# Reading an interface: minibinder variants against a Romboutsia DUF4265 protein

The target is a DUF4265 domain-containing protein from Romboutsia, and the sequence used here may represent one domain of it.

Target sequence: MSKYIFIASDFEIPEVDLTNEQIITPIEAKLKGIKPPCFCSWDELDPNSEILYFESEDDMYNLCVRKEENILDDVRFYTDKEFIYQVSCSLDNKRAKQLLDYIKDIKLIKPIELYSILLDEKVDVEYSTVFIDNLNEEIILNIINNYHSSLIIK

The starting minibinder has 90 residues: SPEEMLAFLQKLGDPPVVMKLGDDFRLVAARDDDDRISYYVIRGNQEPLEADDRDEAYEAVLERSGGNEEYADRVMQRMDRAVRRVFFNQ

Co-folded model of the target and the binder:
């Protein structure tokens, strides 16, 4: 059973990636003093190589919201809204705050829906509704820590 | 050997992707002659170890994280994205 958290919307909303992934070249890695792989120096790698790293490994757990291009059948059991965004983050207070701040920055043209489901289970969801001005971390945490729940944000 | 691995990577015609995880761990993705993606795990100053497949690369990251599946999933998702971008123009 896989947990899947998503936002459904009839208008486009911004994507976000708070992981702070850095993508640099071998020359930039050398200038930053990053140790090269033991089998080569930075000068020996193709200059177009991509060096990926995170300033802090805790950043790996930060909020990422990405538009789904290939929408799962499981999602379509619950909603026919045009745009689906996968929400990825750890389920802790810090990341609930990130998700809250992200949602509060959306210019709502129409209501959006936040879902938390288990894939391969087509079970009715419990719906709740909140005005965006009343949205808080506790409400966010309750949705993302529960299964088969939906929050309509307006 | 390190020299043989470097010579091999330099012949592929595509630049490798290198994921740095802290000071002592590197995950390298390279495309071989058969358009397969090969992964190499580098721990500290030890010789690079070629992973049998992506699942073995995942297990190496998982082990490094102390069994943290969220961490390993995130690392491998980022590697997958970079592999698609660099090797498949996506």

The site centres on the target strand running from E50 to F54. Around it lie a loop carrying K35, P37 and F39, a helical stretch with E57, M60 and Y61, and a polar patch formed by D17, T19 and E21. The binder pairs its first strand with the target strand, while its first and third helices reach the surrounding surfaces.

Every structure here is predicted, and every binding verdict is computed from those structures rather than measured. Each variant is compared with the parent sequence, meaning the best design up to that point.

## K20I

Problem: Does K20I make the binder hold the target better?

Solution: Yes, predicted binding rises sharply. In the binder's first strand, K20 lies against target I34 and Y53. Isoleucine keeps those contacts and the backbone hydrogen bond to target L52, and also reaches target W42 and I51. These largely nonpolar surroundings probably suit a hydrophobic, strand-favouring residue much better than a charged one. K20I enters the parent sequence.

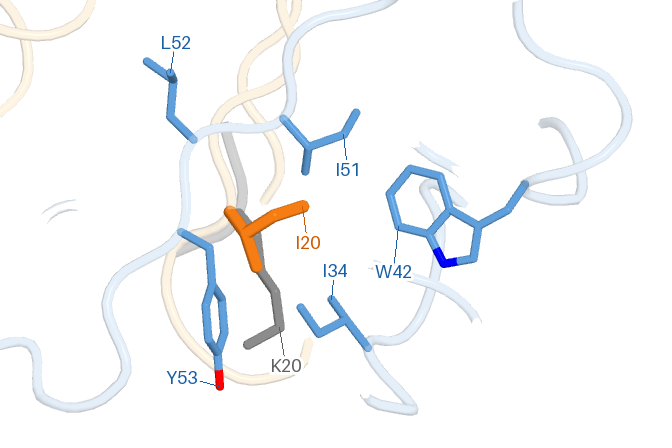
K20I, with the old side chain in gray, the new one in orange, and target I34, W42, I51, L52 and Y53 in blue. Each close-up shows one of several predicted models, with close polar atoms joined by dashes; the text counts only contacts that most of the models share.

## G44I/R81D

Problem: Which direction does binding move with G44I/R81D?

Solution: Nowhere; the prediction stays about level. On the binder's third helix, D81 turns a like-charge encounter with target R66 into a salt bridge. Loop residue I44 finds no lasting partner, and binder P16 and G22 lose hydrogen bonds to the target. Gains and losses may cancel, but the two replacements cannot be judged separately. Neither is kept.

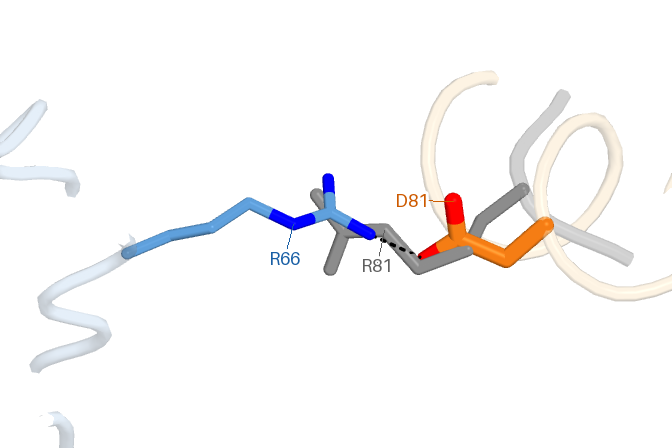
R81D beside target R66.

## I20V

Problem: Does I20V favour binding or disfavour it?

Solution: Neither, the prediction suggests. The smaller valine touches target I34 and Y53 but no longer reaches W42 or I51. This refines the reading of K20I: exchanging lysine for a branched nonpolar residue probably matters more than the added contacts. The parent sequence keeps I20.

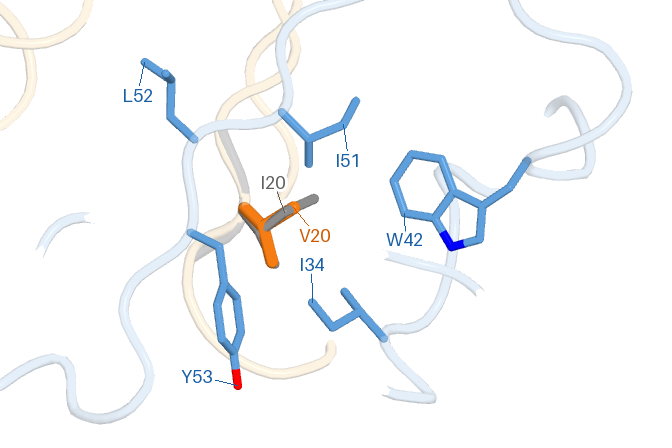
I20V among target I34, W42, I51, L52 and Y53.

## V18L

Problem: What verdict describes the predicted binding consequence of V18L?

Solution: Improvement. This first-strand position retains its backbone hydrogen bonds to target E50 and L52 and its contact with I51, while the longer leucine also reaches target L45. Nearby, binder I20 gains a backbone bond to target F54. Fuller hydrophobic packing and longer strand pairing plausibly explain the gain, and V18L is carried forward.

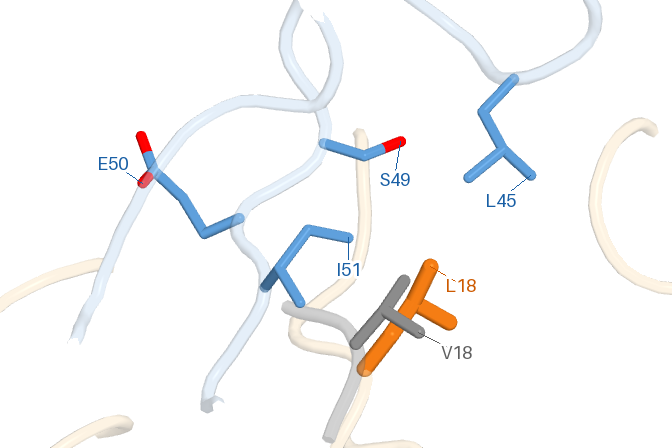
V18L with target L45, S49, E50 and I51.

## Q77E

Problem: Does the binder do better with Q77E?

Solution: No, computed binding stays about the same. Q77, on the binder's third helix, hydrogen-bonds to target S88, whereas glutamate only grazes target R66, Q86 and S88. That bond seems to contribute little, perhaps because water can take its place. Q77 stays.

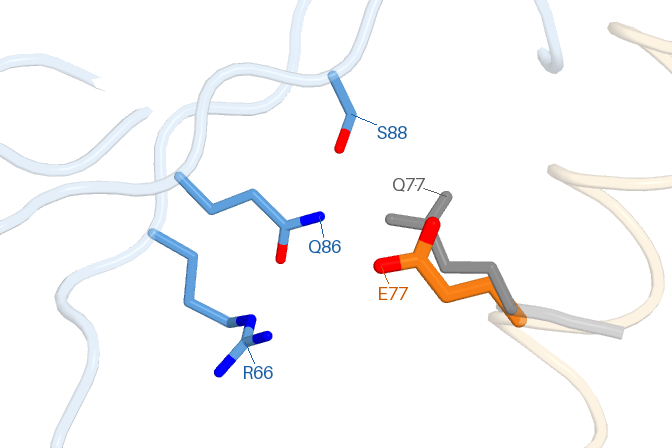
Q77E near target R66, Q86 and S88.

## E70D

Problem: Which way does E70D shift binding?

Solution: Neither way; modelled binding is essentially flat. The shorter acid on the third helix preserves the hydrogen bond to target S90 but loses touch with target Y61. Binder R74 meanwhile trades hydrogen bonds to the backbone of target M60 and N62 for bonding to C89. The exchange looks roughly even, and the parent sequence is unchanged.

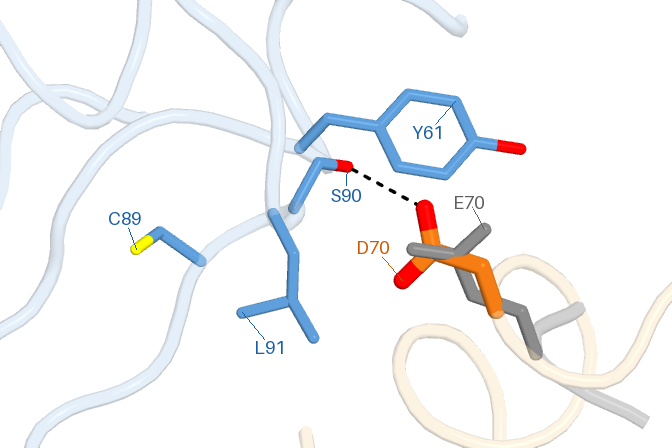
E70D with target Y61, C89, S90 and L91.

## L21F/Y71L

Problem: Does L21F/Y71L help binding or hinder it?

Solution: Neither, going by the prediction. In the binder's first strand, F21 meets target F54, E57 and M60, just as leucine does. In the third helix, L71 keeps tyrosine's contacts with target E57 and M60 and adds Y61. Both positions may accept various bulky side chains, although opposing effects could be hidden in the pair. It is not adopted.

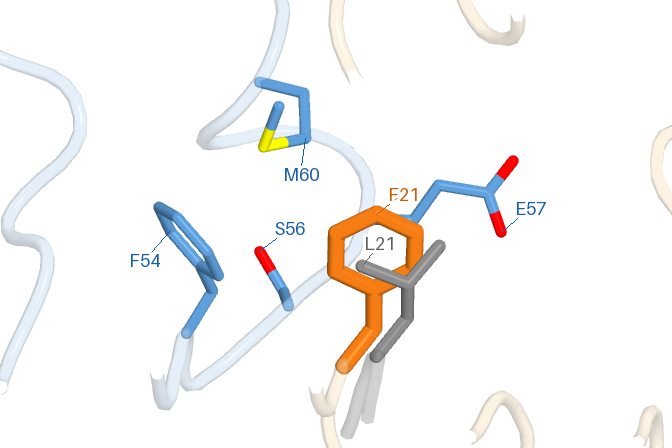
L21F with target F54, S56, E57 and M60.

## D23E

Problem: What effect is D23E expected to have on binding?

Solution: None. Either acid in this binder loop forms a salt bridge with target K35. The longer glutamate also rests against that lysine, but the charge pairing is the same and the extra touch apparently adds little. D23 remains.

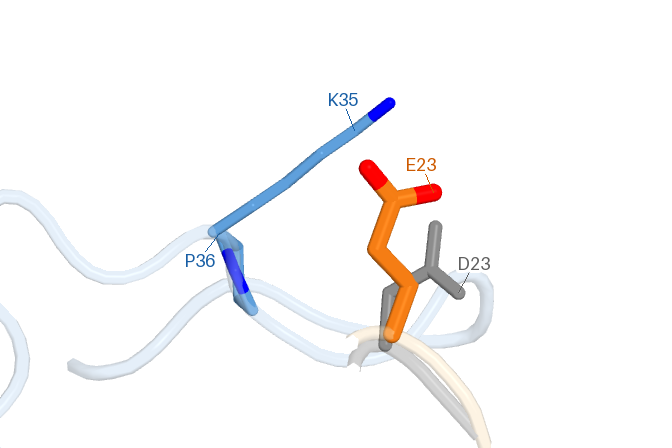
D23E beside target K35 and P36.

## V17L/F25P

Problem: Does V17L/F25P strengthen binding?

Solution: No, predicted binding hardly moves. Binder V17 only brushes target E50 and L52, and leucine settles more firmly against E50. In the second strand, proline preserves phenylalanine's contact with target F39. Elsewhere, binder D23 gains a backbone bond to target C38, while binder L18 loses target L45. These shifts may offset each other, and neither replacement is retained.

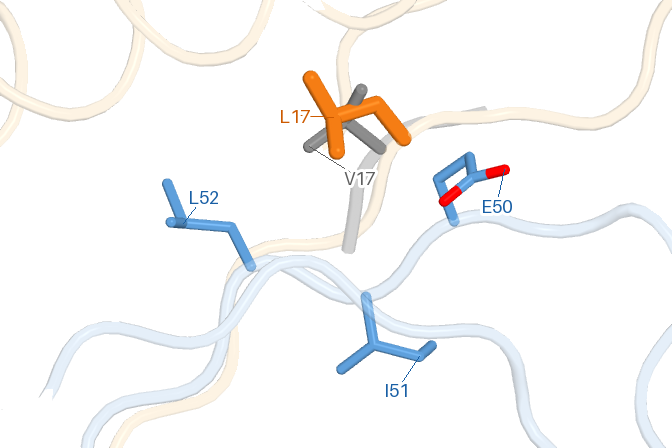
V17L alongside target E50, I51 and L52.

## E70D/Y71F

Problem: In which direction does E70D/Y71F take binding?

Solution: Upward, in the prediction. Binder D70 keeps glutamate's contacts with target Y61 and S90. F71 lies against target E57 and Y61, where tyrosine meets E57 and M60. Since E70D alone makes little difference to the same parent sequence, the gain probably comes from Y71F, alone or together with D70. Dropping the hydroxyl may make the ring easier to bury, though the contacts do not establish this. Both replacements are carried forward.

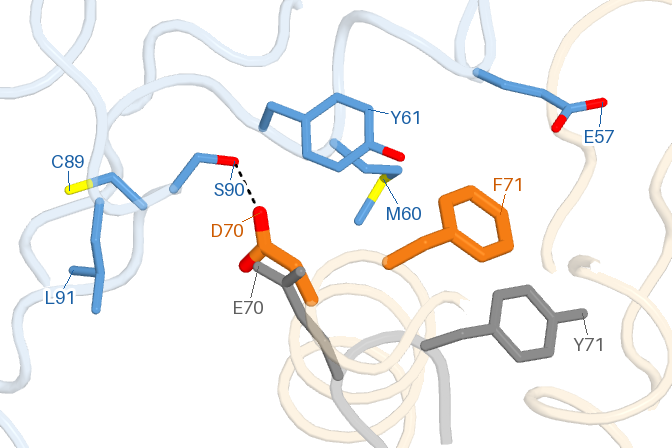
E70D/Y71F with target E57, M60, Y61, C89 and S90.

## F71W

Problem: Is F71W favourable or unfavourable for binding?

Solution: Neither, as modelled. Tryptophan keeps the contacts with target E57 and Y61, adds M60, and donates a hydrogen bond to the E57 backbone. The cost of accommodating a larger ring may absorb whatever these interactions offer. The parent sequence keeps F71.

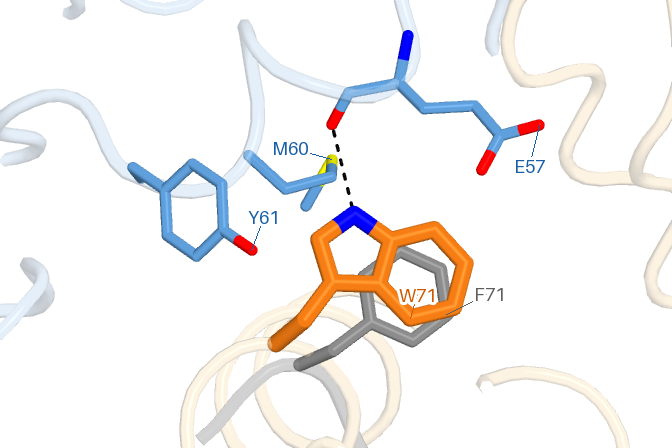
F71W against target E57, M60 and Y61.

## F25E

Problem: Which verdict sums up the computed effect of F25E on binding?

Solution: Decline. In the current parent sequence, F25 rests against target E57, and glutamate finds no stable contact. Binder I20 also loses its backbone bond to target F54. Proline is tolerated here in V17L/F25P, so losing the ring may matter less than placing a negative charge near the target's acidic E57. F25 stays.

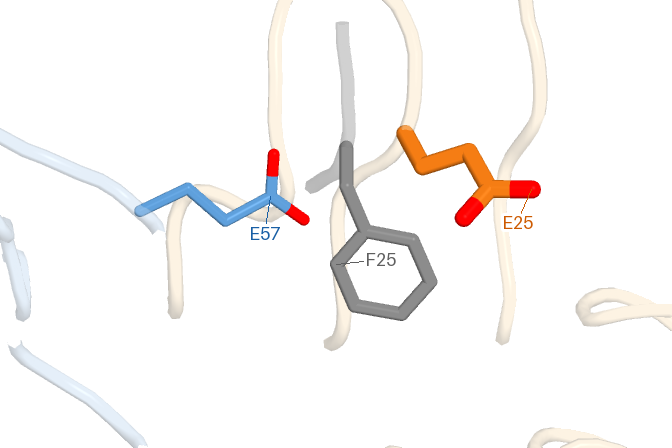
F25E near target E57.

## V17K

Problem: Does V17K give the binder a better grip on the target?

Solution: No, it is predicted to bind worse. Lysine forms a salt bridge with target E50, which valine scarcely reaches, so the local contacts do not explain the result. Lysine's weaker preference for strands may play a part, as may contacts lost along the binder's third helix. V17 is retained.

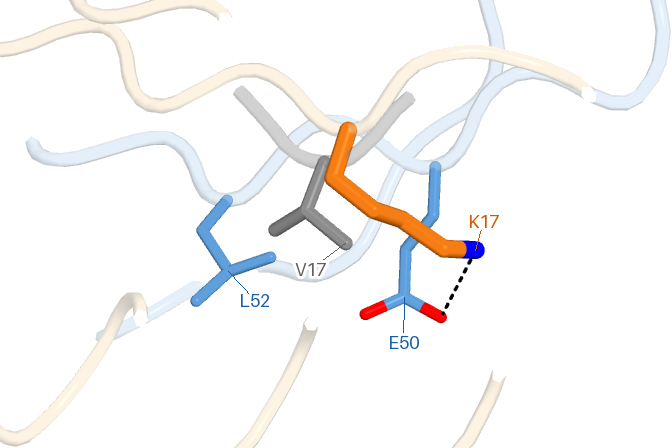
V17K beside target E50 and L52.

## L18P

Problem: Where does binding go with L18P?

Solution: Downward, by the prediction. Proline still touches target I51 and bonds to the L52 backbone, but it loses target P37 and L45. Having no amide hydrogen, it also cannot donate leucine's backbone hydrogen bond to target E50. Binder P16 loses its own bond to E50, suggesting that this end of the strand pairing frays. L18 stays.

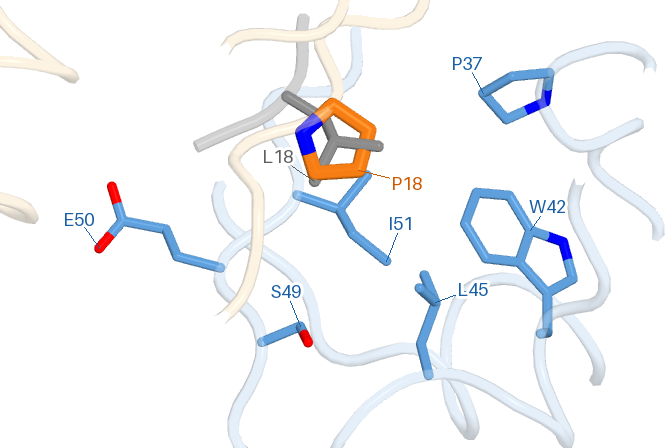
L18P among target P37, W42, L45, S49, E50 and I51.

## V28A

Problem: Does V28A work for binding or against it?

Solution: Against it, as computed. V28, in the binder's second strand, touches the ring of target F39, while alanine makes no lasting contact. Binder L18 and I20 also lose target L45 and I51, respectively. Trimming this side chain probably loosens a shared hydrophobic cluster, and the parent sequence keeps valine.

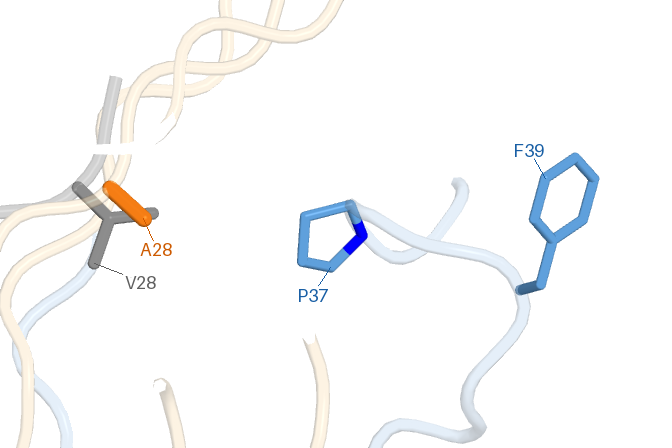
V28A with target P37 and F39.

## L18I

Problem: What change in binding is predicted for L18I?

Solution: None. Isoleucine reaches target P37, L45 and I51 and preserves the backbone bonds to E50 and L52. Taken with valine and proline, this suggests that position 18 needs enough nonpolar bulk and a free backbone amide, while the branching pattern matters little. L18 remains.

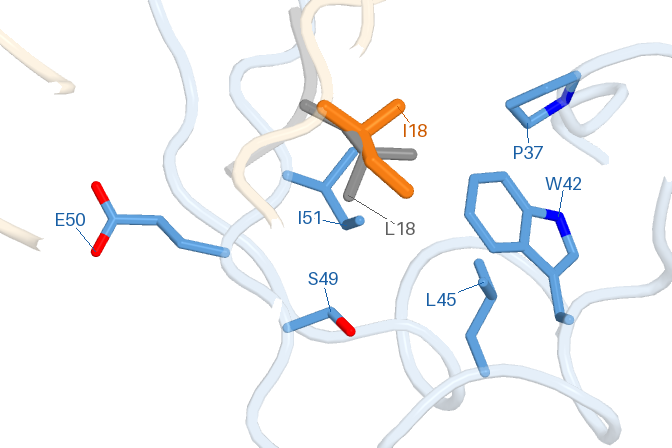
L18I among target P37, W42, L45, S49, E50 and I51.

## R78G

Problem: Does R78G improve binding to the target?

Solution: No, modelled binding weakens. From the binder's third helix, R78 forms salt bridges with target D17 and E21, hydrogen-bonds to T19, and lies along L52, F54 and M60. Glycine leaves only a faint touch on target L52 and may also destabilise the helix. Escaping the like charge of target R66 apparently does not compensate, so R78 stays.

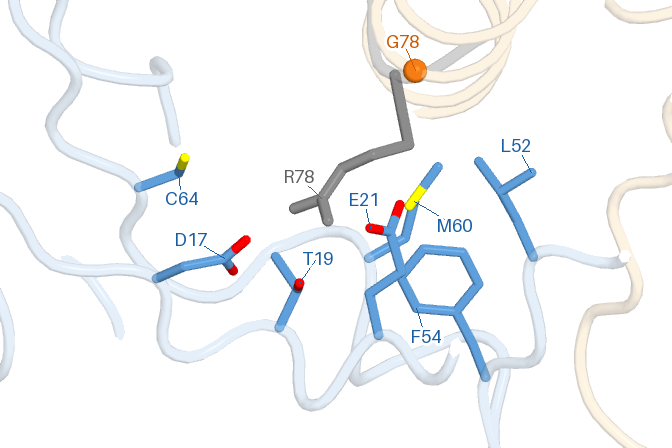
R78G with target D17, T19, E21, L52, F54 and M60.

## R78M

Problem: Which way does binding move with R78M?

Solution: Downward, according to the prediction. Methionine preserves contact with target T19, F54 and M60, but loses the salt bridges and the hydrogen bond to T19. Nonpolar bulk therefore seems insufficient, which points to arginine's charged tip as an important part of its contribution. The parent sequence keeps R78.

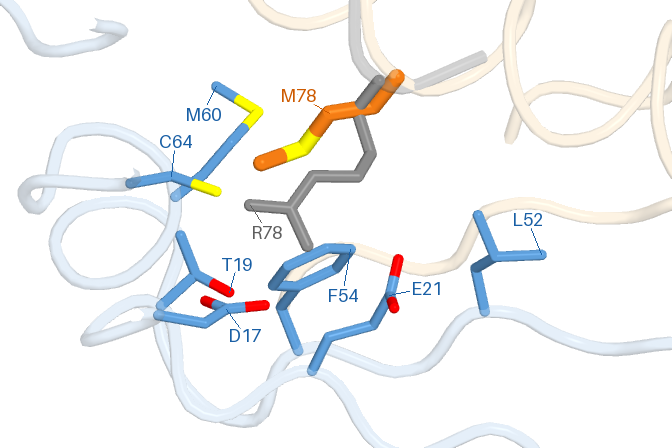
R78M with target D17, T19, E21, L52, F54 and M60.

## What this target wants from a binder

The best-ranked design carries V18L/K20I/E70D/Y71F. It is predicted to bind far better than the starting design, and its interface is modelled with confidence.

Its sequence is: SPEEMLAFLQKLGDPPVLMILGDDFRLVAARDDDDRISYYVIRGNQEPLEADDRDEAYEAVLERSGGNEDFADRVMQRMDRAVRRVFFNQ

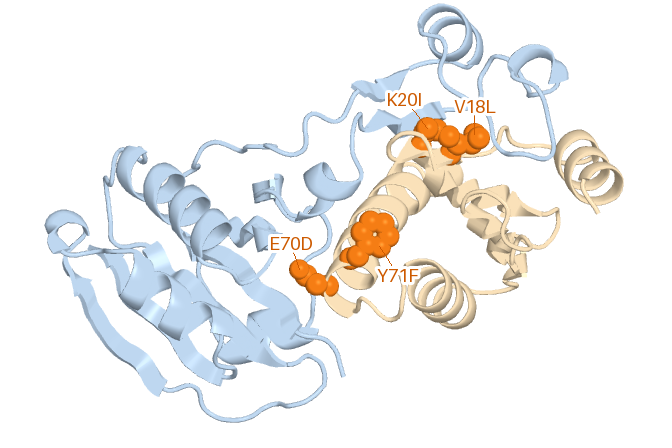
The whole final complex, with the target in pale blue, the binder in pale orange, and side chains that differ from the start as orange spheres.

The predictions favour a binder strand that pairs with target E50, L52 and F54 and presents hydrophobic side chains to the adjoining surface. Binder position 20 does best with isoleucine or valine against target Y53, and position 18 with leucine or isoleucine reaching target L45 and I51. Valine at binder position 28 supports this region through target F39.

On the binder's third helix, the predictions favour arginine at 78, which combines packing with salt bridges to target D17 and E21. At binder position 71, alongside D70, phenylalanine and tryptophan serve about equally well against target E57 and Y61.

The same predictions argue against lysine at binder positions 17 or 20, proline at 18, glutamate at 25, alanine at 28, and glycine or methionine at 78. A new salt bridge or hydrogen bond does not by itself ensure better computed binding, so give priority to the strand pairing, the hydrophobic packing around it and the arginine at the acidic patch.